# Minibinder variants against a DUF493 domain-containing protein

The binder covered a surface of the DUF493 domain-containing protein that takes in several strands, their neighbouring loops and the C-terminus, mixing hydrophobic side chains with charged ones. The structures were computed, and every effect on binding came from a prediction model's assessment of the interface, not from measurement.

Target sequence: MEEKKINKKIEFTDIPEGTSTDIYANLKEKLESVEKFPGVYNFKFIITGGREKIDELRTILPYDEFIEQPSKTGKYVSITVKKQMQNADEVIAIYKSAGNISGIMTL

Starting 72-residue minibinder: SNPFKKAYSQGYSKDERRVLKQFMGIYYAYKKRPHKKEEIEKYFLKRLEVVREFYLSIYSFLFSVYKELFLN

Predicted starting complex, target first:
């Protein structure tokens, strides 16, 4: 009963305070209000660390299209994943899977 | 005095607007939690580096927001 605070707030980290399951609940509400399902959803990821991480992403994520665009310096690669999604929960599942890759950033 | 209001009228692409909205979220996160300045600044800078690499058209504006928030 003493600690009744911090866990009730959205954490802003990539994340400055770390990731919590609460960010996915807020994301679901936002997706349901903004996106039309079923439909094609465009994921945008930024990866550092080169070919191995990109190949891992290709292996673990379902996609209809997977587009790689390296940055001018080669430090980053922008990944666009397009996939027919039935609902917001499917989108969130993909974000959770991608989040297991170290050094990945979502846009 | 939201610095993003004028940026909204600049005719940016859909992708650029998506990025601008994320930075507006960081802006409001800092306004809500100024005691987290160092953490939020690191997050802002990491994403700003990506903007320089992929979204150069909005970089100067976002760098000016960075200076206003963190270097004043």
């Amino acid at each position: 009963m003493e600690e009744k605070k911090i866990n009730k707030k959205i954490e802003f980290t990539d994340i400055p305070e770390g990731t919590s399951t609460d960010i996915y609940a807020n994301l679901k509400e936002k997706l349901e209000s903004v996106e039309k399902f079923p439909g094609v959803y465009n994921f945008k990821f930024i990866i550092t660390g080169g070919r191995e991480k990109i190949d891992e992403l290709r292996t673990i994520l379902p996609y209809d299209e997977f587009i790689e665009q390296p940055s001018k310096t080669g430090k980053y690669v922008s990944i666009t994943v397009k996939k027919q999604m039935q609902n917001a929960d499917e989108v969130i599942a993909i974000y959770k899977s991608a989040g297991n890759i170290s050094g990945i950033m979502t846009l | 005095s939201n610095p993003f209001k004028k940026a909204y009228s600049q005719g940016y692409s859909k992708d650029e607007r998506r990025v601008l909205k994320q930075f507006m979220g960081i802006y409001y996160a800092y306004k809500k939690r100024p005691h987290k300045k160092e953490e939020i600044e690191k997050y802002f800078l990491k994403r700003l580096e990506v903007v320089r690499e992929f979204y150069l058209s909005i970089y100067s504006f976002l760098f000016s927001v960075y200076k206003e928030l963190f270097l004043n």

At the start, binder helix 3 lay against target I46, Y76 and M105, while helix 2 reached target K44 and L107. Each variant was made from the running best and compared with it.

## 1. E49M

With E49M in helix 3, predicted binding was greatly reduced. The glutamate had formed a salt bridge with target K75 and a hydrogen bond to target Y76. Methionine cannot reproduce that polar pairing, a plausible cause, although the variant could not be placed reliably.

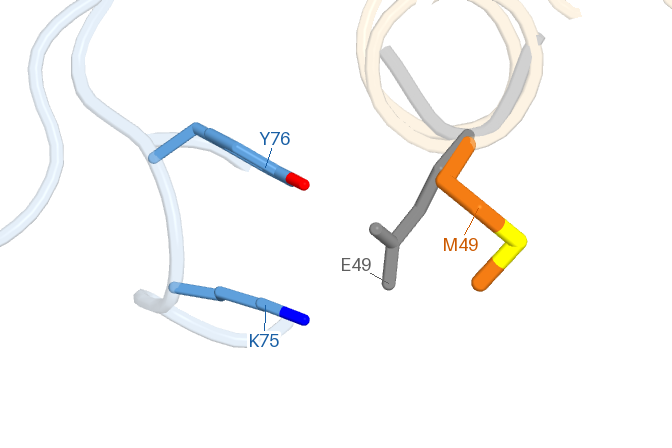
E49M is overlaid on the earlier pose, with the old side chain gray, the new one orange and target K75 and Y76 blue. Each close-up shows one of several predicted models, with close polar atoms joined by dashes; the text follows the consensus of the predictions, so the two can differ.

## 2. R18K, K36R, V50A

The variant carrying R18K, K36R and V50A was predicted to bind far worse. Binder R18 had hydrogen-bonded to the backbone of target N42 and L107, binder V50 had rested against target I46, Y76 and M105, and binder K36 had no lasting partner. Alanine may have underfilled the hydrophobic patch, but three replacements and an uncertain pose left the cause open.

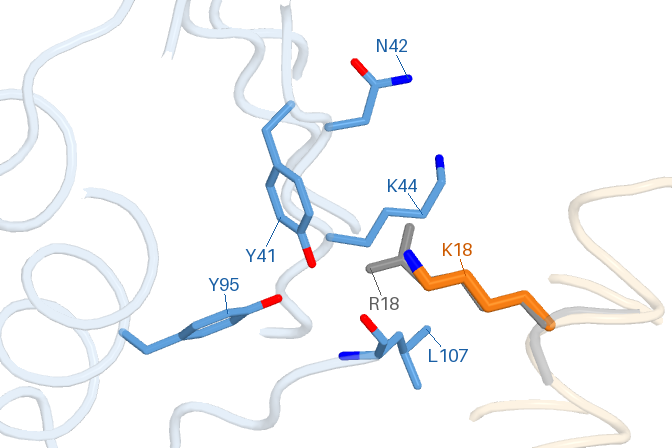
R18K is overlaid on the earlier pose near target Y41, N42 and L107.

## 3. K21F

K21F in helix 2 improved predicted binding and gave a new running best. The lysine had no consistent contact, whereas phenylalanine lay against target K30. The pose shifted, and binder K14 gained a salt bridge with target E35. A ring probably suited the aliphatic stem of target K30 better than another positive charge did.

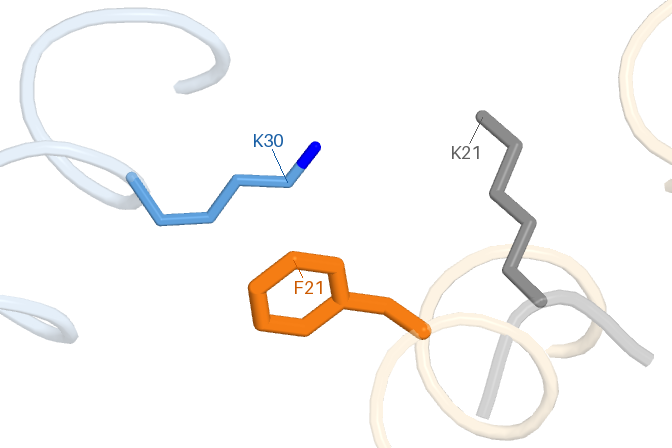
K21F is shown beside target K30.

## 4. F21K, R47E, E49D

Together, F21K, R47E and E49D made a much poorer predicted binder, and no dependable pose emerged. The variant gave up the ring against target K30, reversed the charge of the arginine that had bonded to the backbone of target T106, and shortened the acid paired with target K75. Any of these could have contributed.

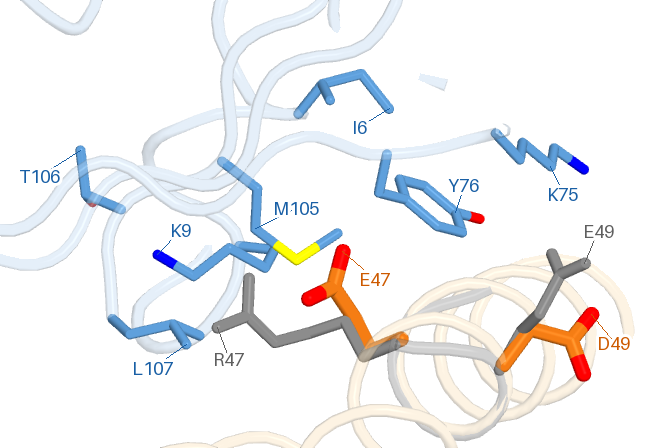
R47E and E49D are overlaid on the earlier pose near target K75, Y76, M105 and T106.

## 5. Q22I, M24E, Y55N

The combination of Q22I, M24E and Y55N was superior by the score and was carried forward. In a shifted pose, binder position 22 moved from target L107 to the hydrophobic I23 and L27 of a target helix. Binder E24 formed a salt bridge with target K30, where methionine had lacked a partner. Binder position 55 exchanged packing against target L107 for a hydrogen bond to target K72. A better match to the target helix may have outweighed the hydrogen bonds that binder R18 lost.

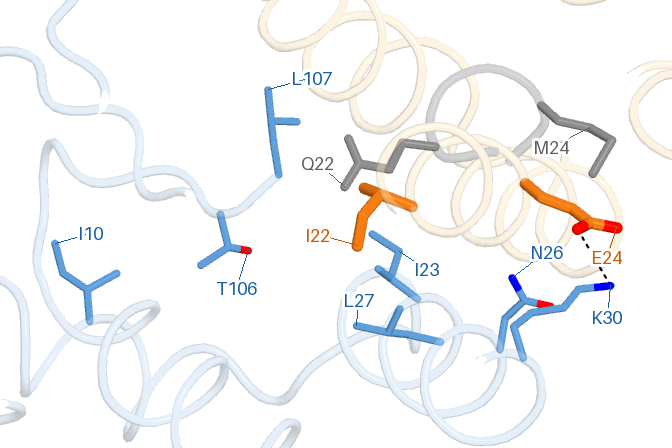
Q22I and M24E appear with target I23, L27, K30 and L107.

## 6. E53Y

E53Y was expected to give a weaker binder. Tyrosine kept the hydrogen bonds to target S71 and T73 but lost those to the backbone of target K72 and T73. The bulky ring may have fitted this polar loop less well than glutamate.

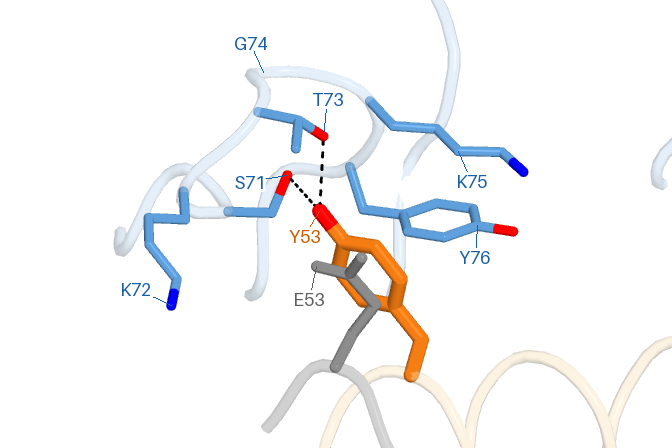
E53Y is shown at the target segment from S71 to Y76.

## 7. I26A

I26A left predicted binding essentially unchanged and was not kept. Isoleucine had leaned on target I23, which alanine only grazed, suggesting that this contact contributed little.

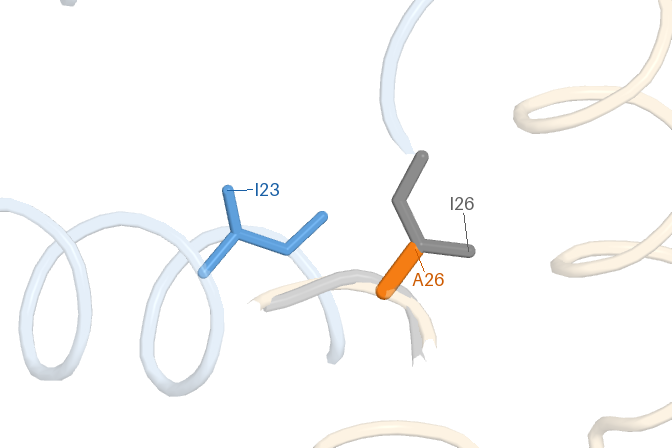
I26A appears next to target I23.

## 8. R18K, F21Y, N55Y

With R18K, F21Y and N55Y, the design was predicted to bind better and became the running best. Binder K18 stayed against target Y41 without arginine's salt bridge to target E35. Binder Y21 kept phenylalanine's contacts with target N26, L27, K30 and V34. The restored binder Y55 gave up the bond to target K72 and covered target K44 and L107. That added packing may have helped, but no replacement was tested alone.

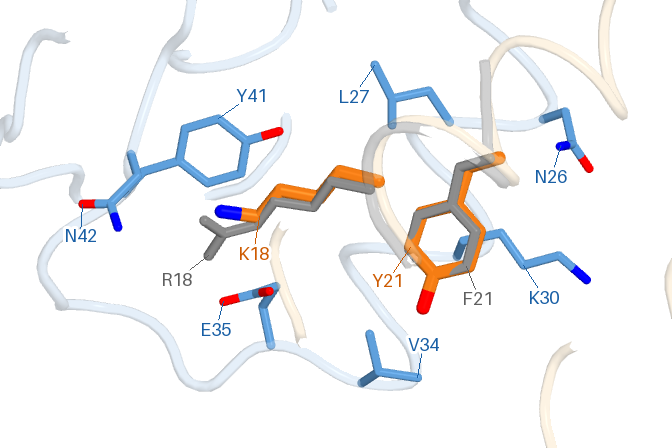
F21Y and R18K are shown with target L27, K30, V34, E35 and Y41.

## 9. V19I, K46I, V50M

Predicted binding was sharply reduced by V19I, K46I and V50M. Binder positions 19 and 50 kept their partners, while binder position 46 moved from target F12 to target M105. Methionine might have crowded the patch that valine occupied, but the contacts did not explain so large a drop.

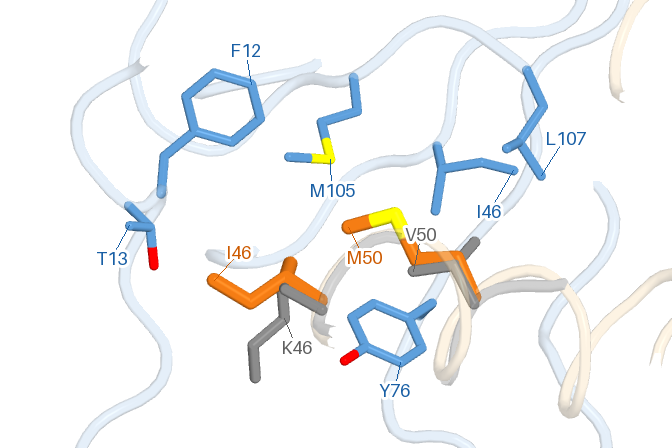
V50M and K46I appear among target F12, I46, Y76, M105 and L107.

## 10. K14R, Y43I, E49I

The variant with K14R, Y43I and E49I was inferior by the score. Binder R14 gained a salt bridge with target E35, and binder position 49 was marginal to the interface both before and after. Binder I43 kept target I15 and reached target T19 but lost target D14 and P16, so poorer coverage of that loop was a possible cause.

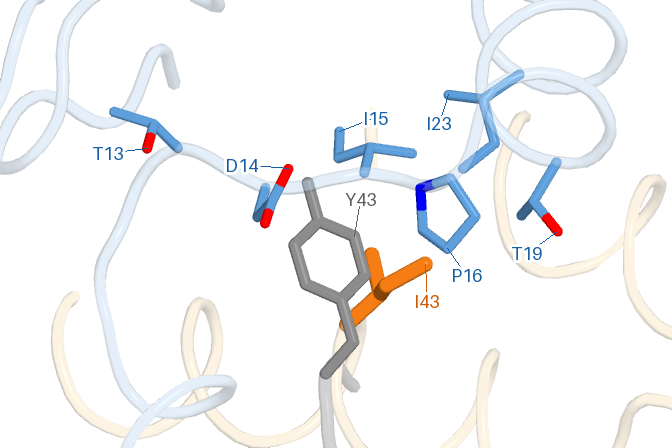
Y43I is shown with target D14, I15, P16 and T19.

## 11. I22M

I22M produced a poorer predicted binder. Isoleucine had contacted target I23 and L107, whereas methionine reached target I23, L27, Y95 and T106. The wider reach did not help, perhaps because a branched, less flexible side chain fitted better or because contact with target L107 mattered.

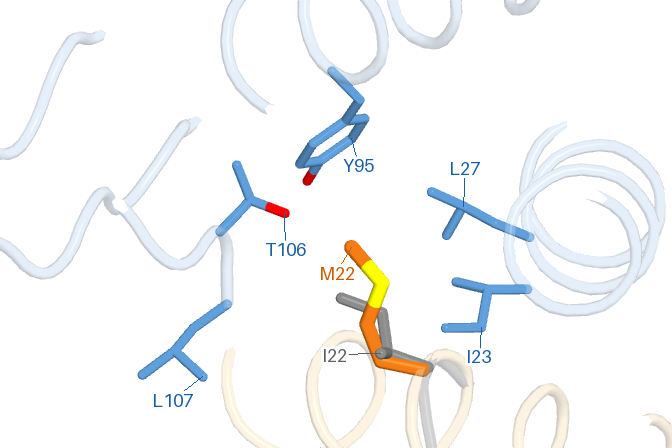
I22M is surrounded by target I23, L27, Y95, T106 and L107.

## 12. Y43F

Y43F reduced predicted binding. Without its hydroxyl, the ring kept target I15 and P16 but left target D14 for target T19 and I23. As with Y43I, the result suggested that tyrosine's polar tip helped to position the side chain along the loop.

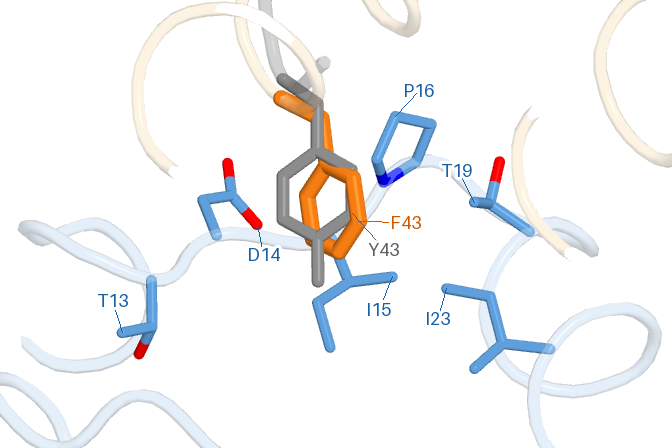
Y43F appears with target D14, I15, P16, T19 and I23.

## 13. K14M, Y28L, E39Q

A weaker binder was expected from K14M, Y28L and E39Q. Binder K14 had lain against target E35 and binder Y28 against target N26, and their replacements only brushed those partners. Binder Q39 preserved the contact with target P16. Looser packing at both ends of helix 2 may have been responsible.

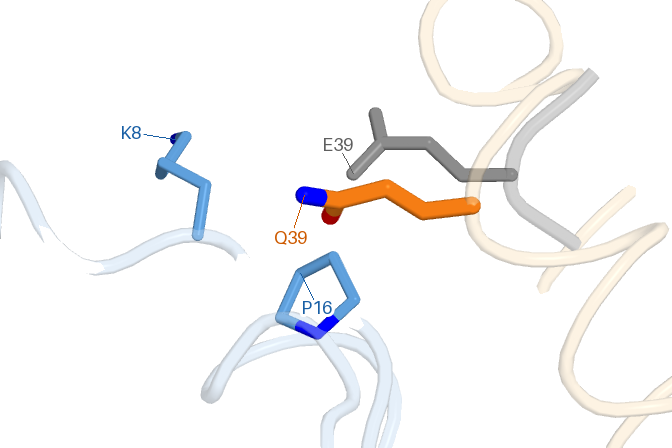
E39Q is shown with target K8 and P16.

## 14. I22V, E39A, F54Y

The design bearing I22V, E39A and F54Y was predicted to bind much worse. The smaller binder V22 lost target I23, while binder A39 still met target P16. Binder Y54 kept the ring's packing and added hydrogen bonds to the backbone of target Q69, S71, Y76 and S78. Burying a hydroxyl can cost more than its bonds return, though this could not be separated from the other replacements.

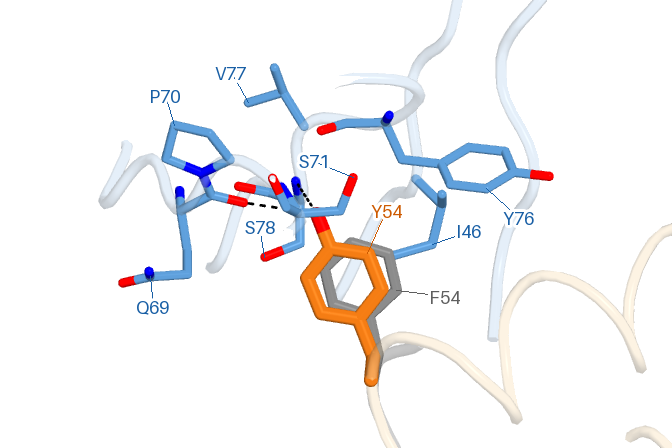
F54Y appears among target I46, Q69, S71, Y76 and S78.

## 15. D15Q, K18M, Y43A

D15Q, K18M and Y43A gave a variant far inferior by the score. Binder position 15 remained peripheral, and binder M18 kept target Y41 while adding target L31. Binder A43 retained only target I15 from tyrosine's loop contacts. That loss was a plausible contributor, in line with the other replacements at this position.

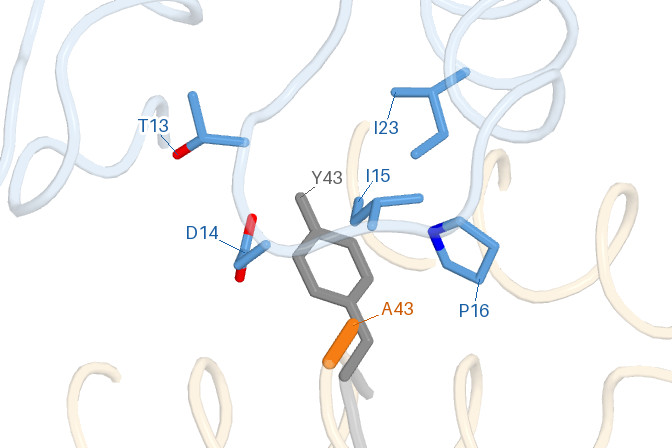
Y43A is shown near target D14, I15 and P16.

## 16. E24Y

After E24Y, predicted binding was greatly reduced. Glutamate had rested on target N26 and paired with target K30, whereas tyrosine found no stable partner. The pose shifted, and binder Y21 lost target N26 and L27, suggesting that the salt bridge had helped hold helix 2 in place.

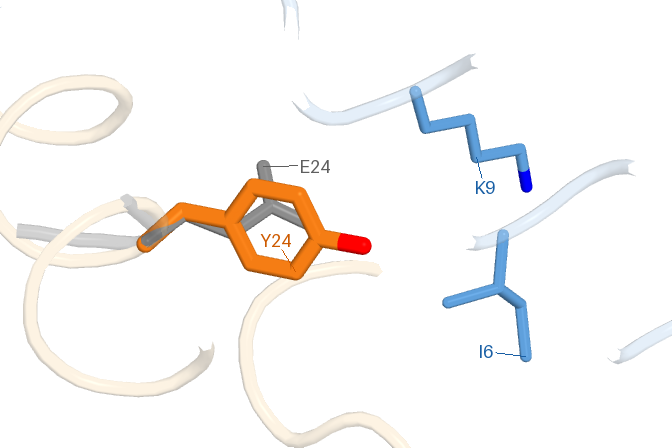
E24Y is shown with target I6 and K9, with the earlier binder overlaid on the new pose.

## The overall best

Variant 8 was the best design and a far better predicted binder than the start, with a confidently modelled interface. Its net replacements, all in helix 2, were R18K, K21Y, Q22I and M24E.

Final sequence: SNPFKKAYSQGYSKDERKVLYIFEGIYYAYKKRPHKKEEIEKYFLKRLEVVREFYLSIYSFLFSVYKELFLN

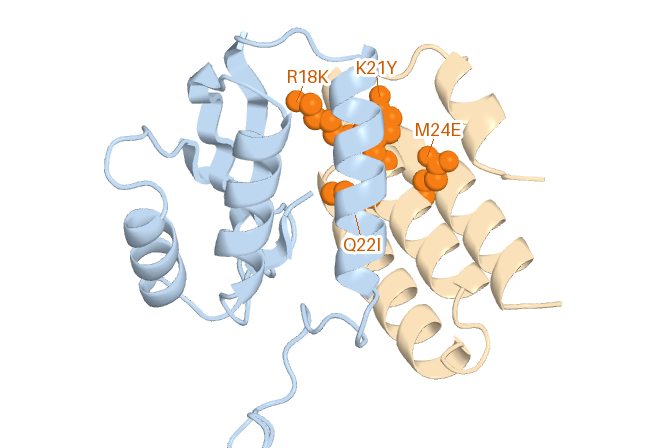
The final complex shows the target in pale blue, the binder in pale orange and the side chains that differ from the start as orange spheres.

## What this target wants from a binder

On binder helix 2, the predictions favored an aromatic ring at 21 against target L27, K30 and V34, isoleucine at 22 between target I23 and L107, and glutamate at 24 opposite target K30. Binder position 26 tolerated alanine.

On helix 3, they favored tyrosine at 43 along the target loop from D14 to P16, and glutamate at 53 beside target S71 and T73. Binder E49 mattered in the starting pose, although its contacts later faded. Binder R47, V50, F54 and Y55 covered the target's strands and C-terminus, but support for keeping them came only from combined replacements.

The predictions argued against removing the acids at binder positions 24, 49 and 53, trimming binder Y43, or putting methionine at binder position 22. Extra contacts alone were a poor guide, since several variants gained them and were still predicted to bind worse.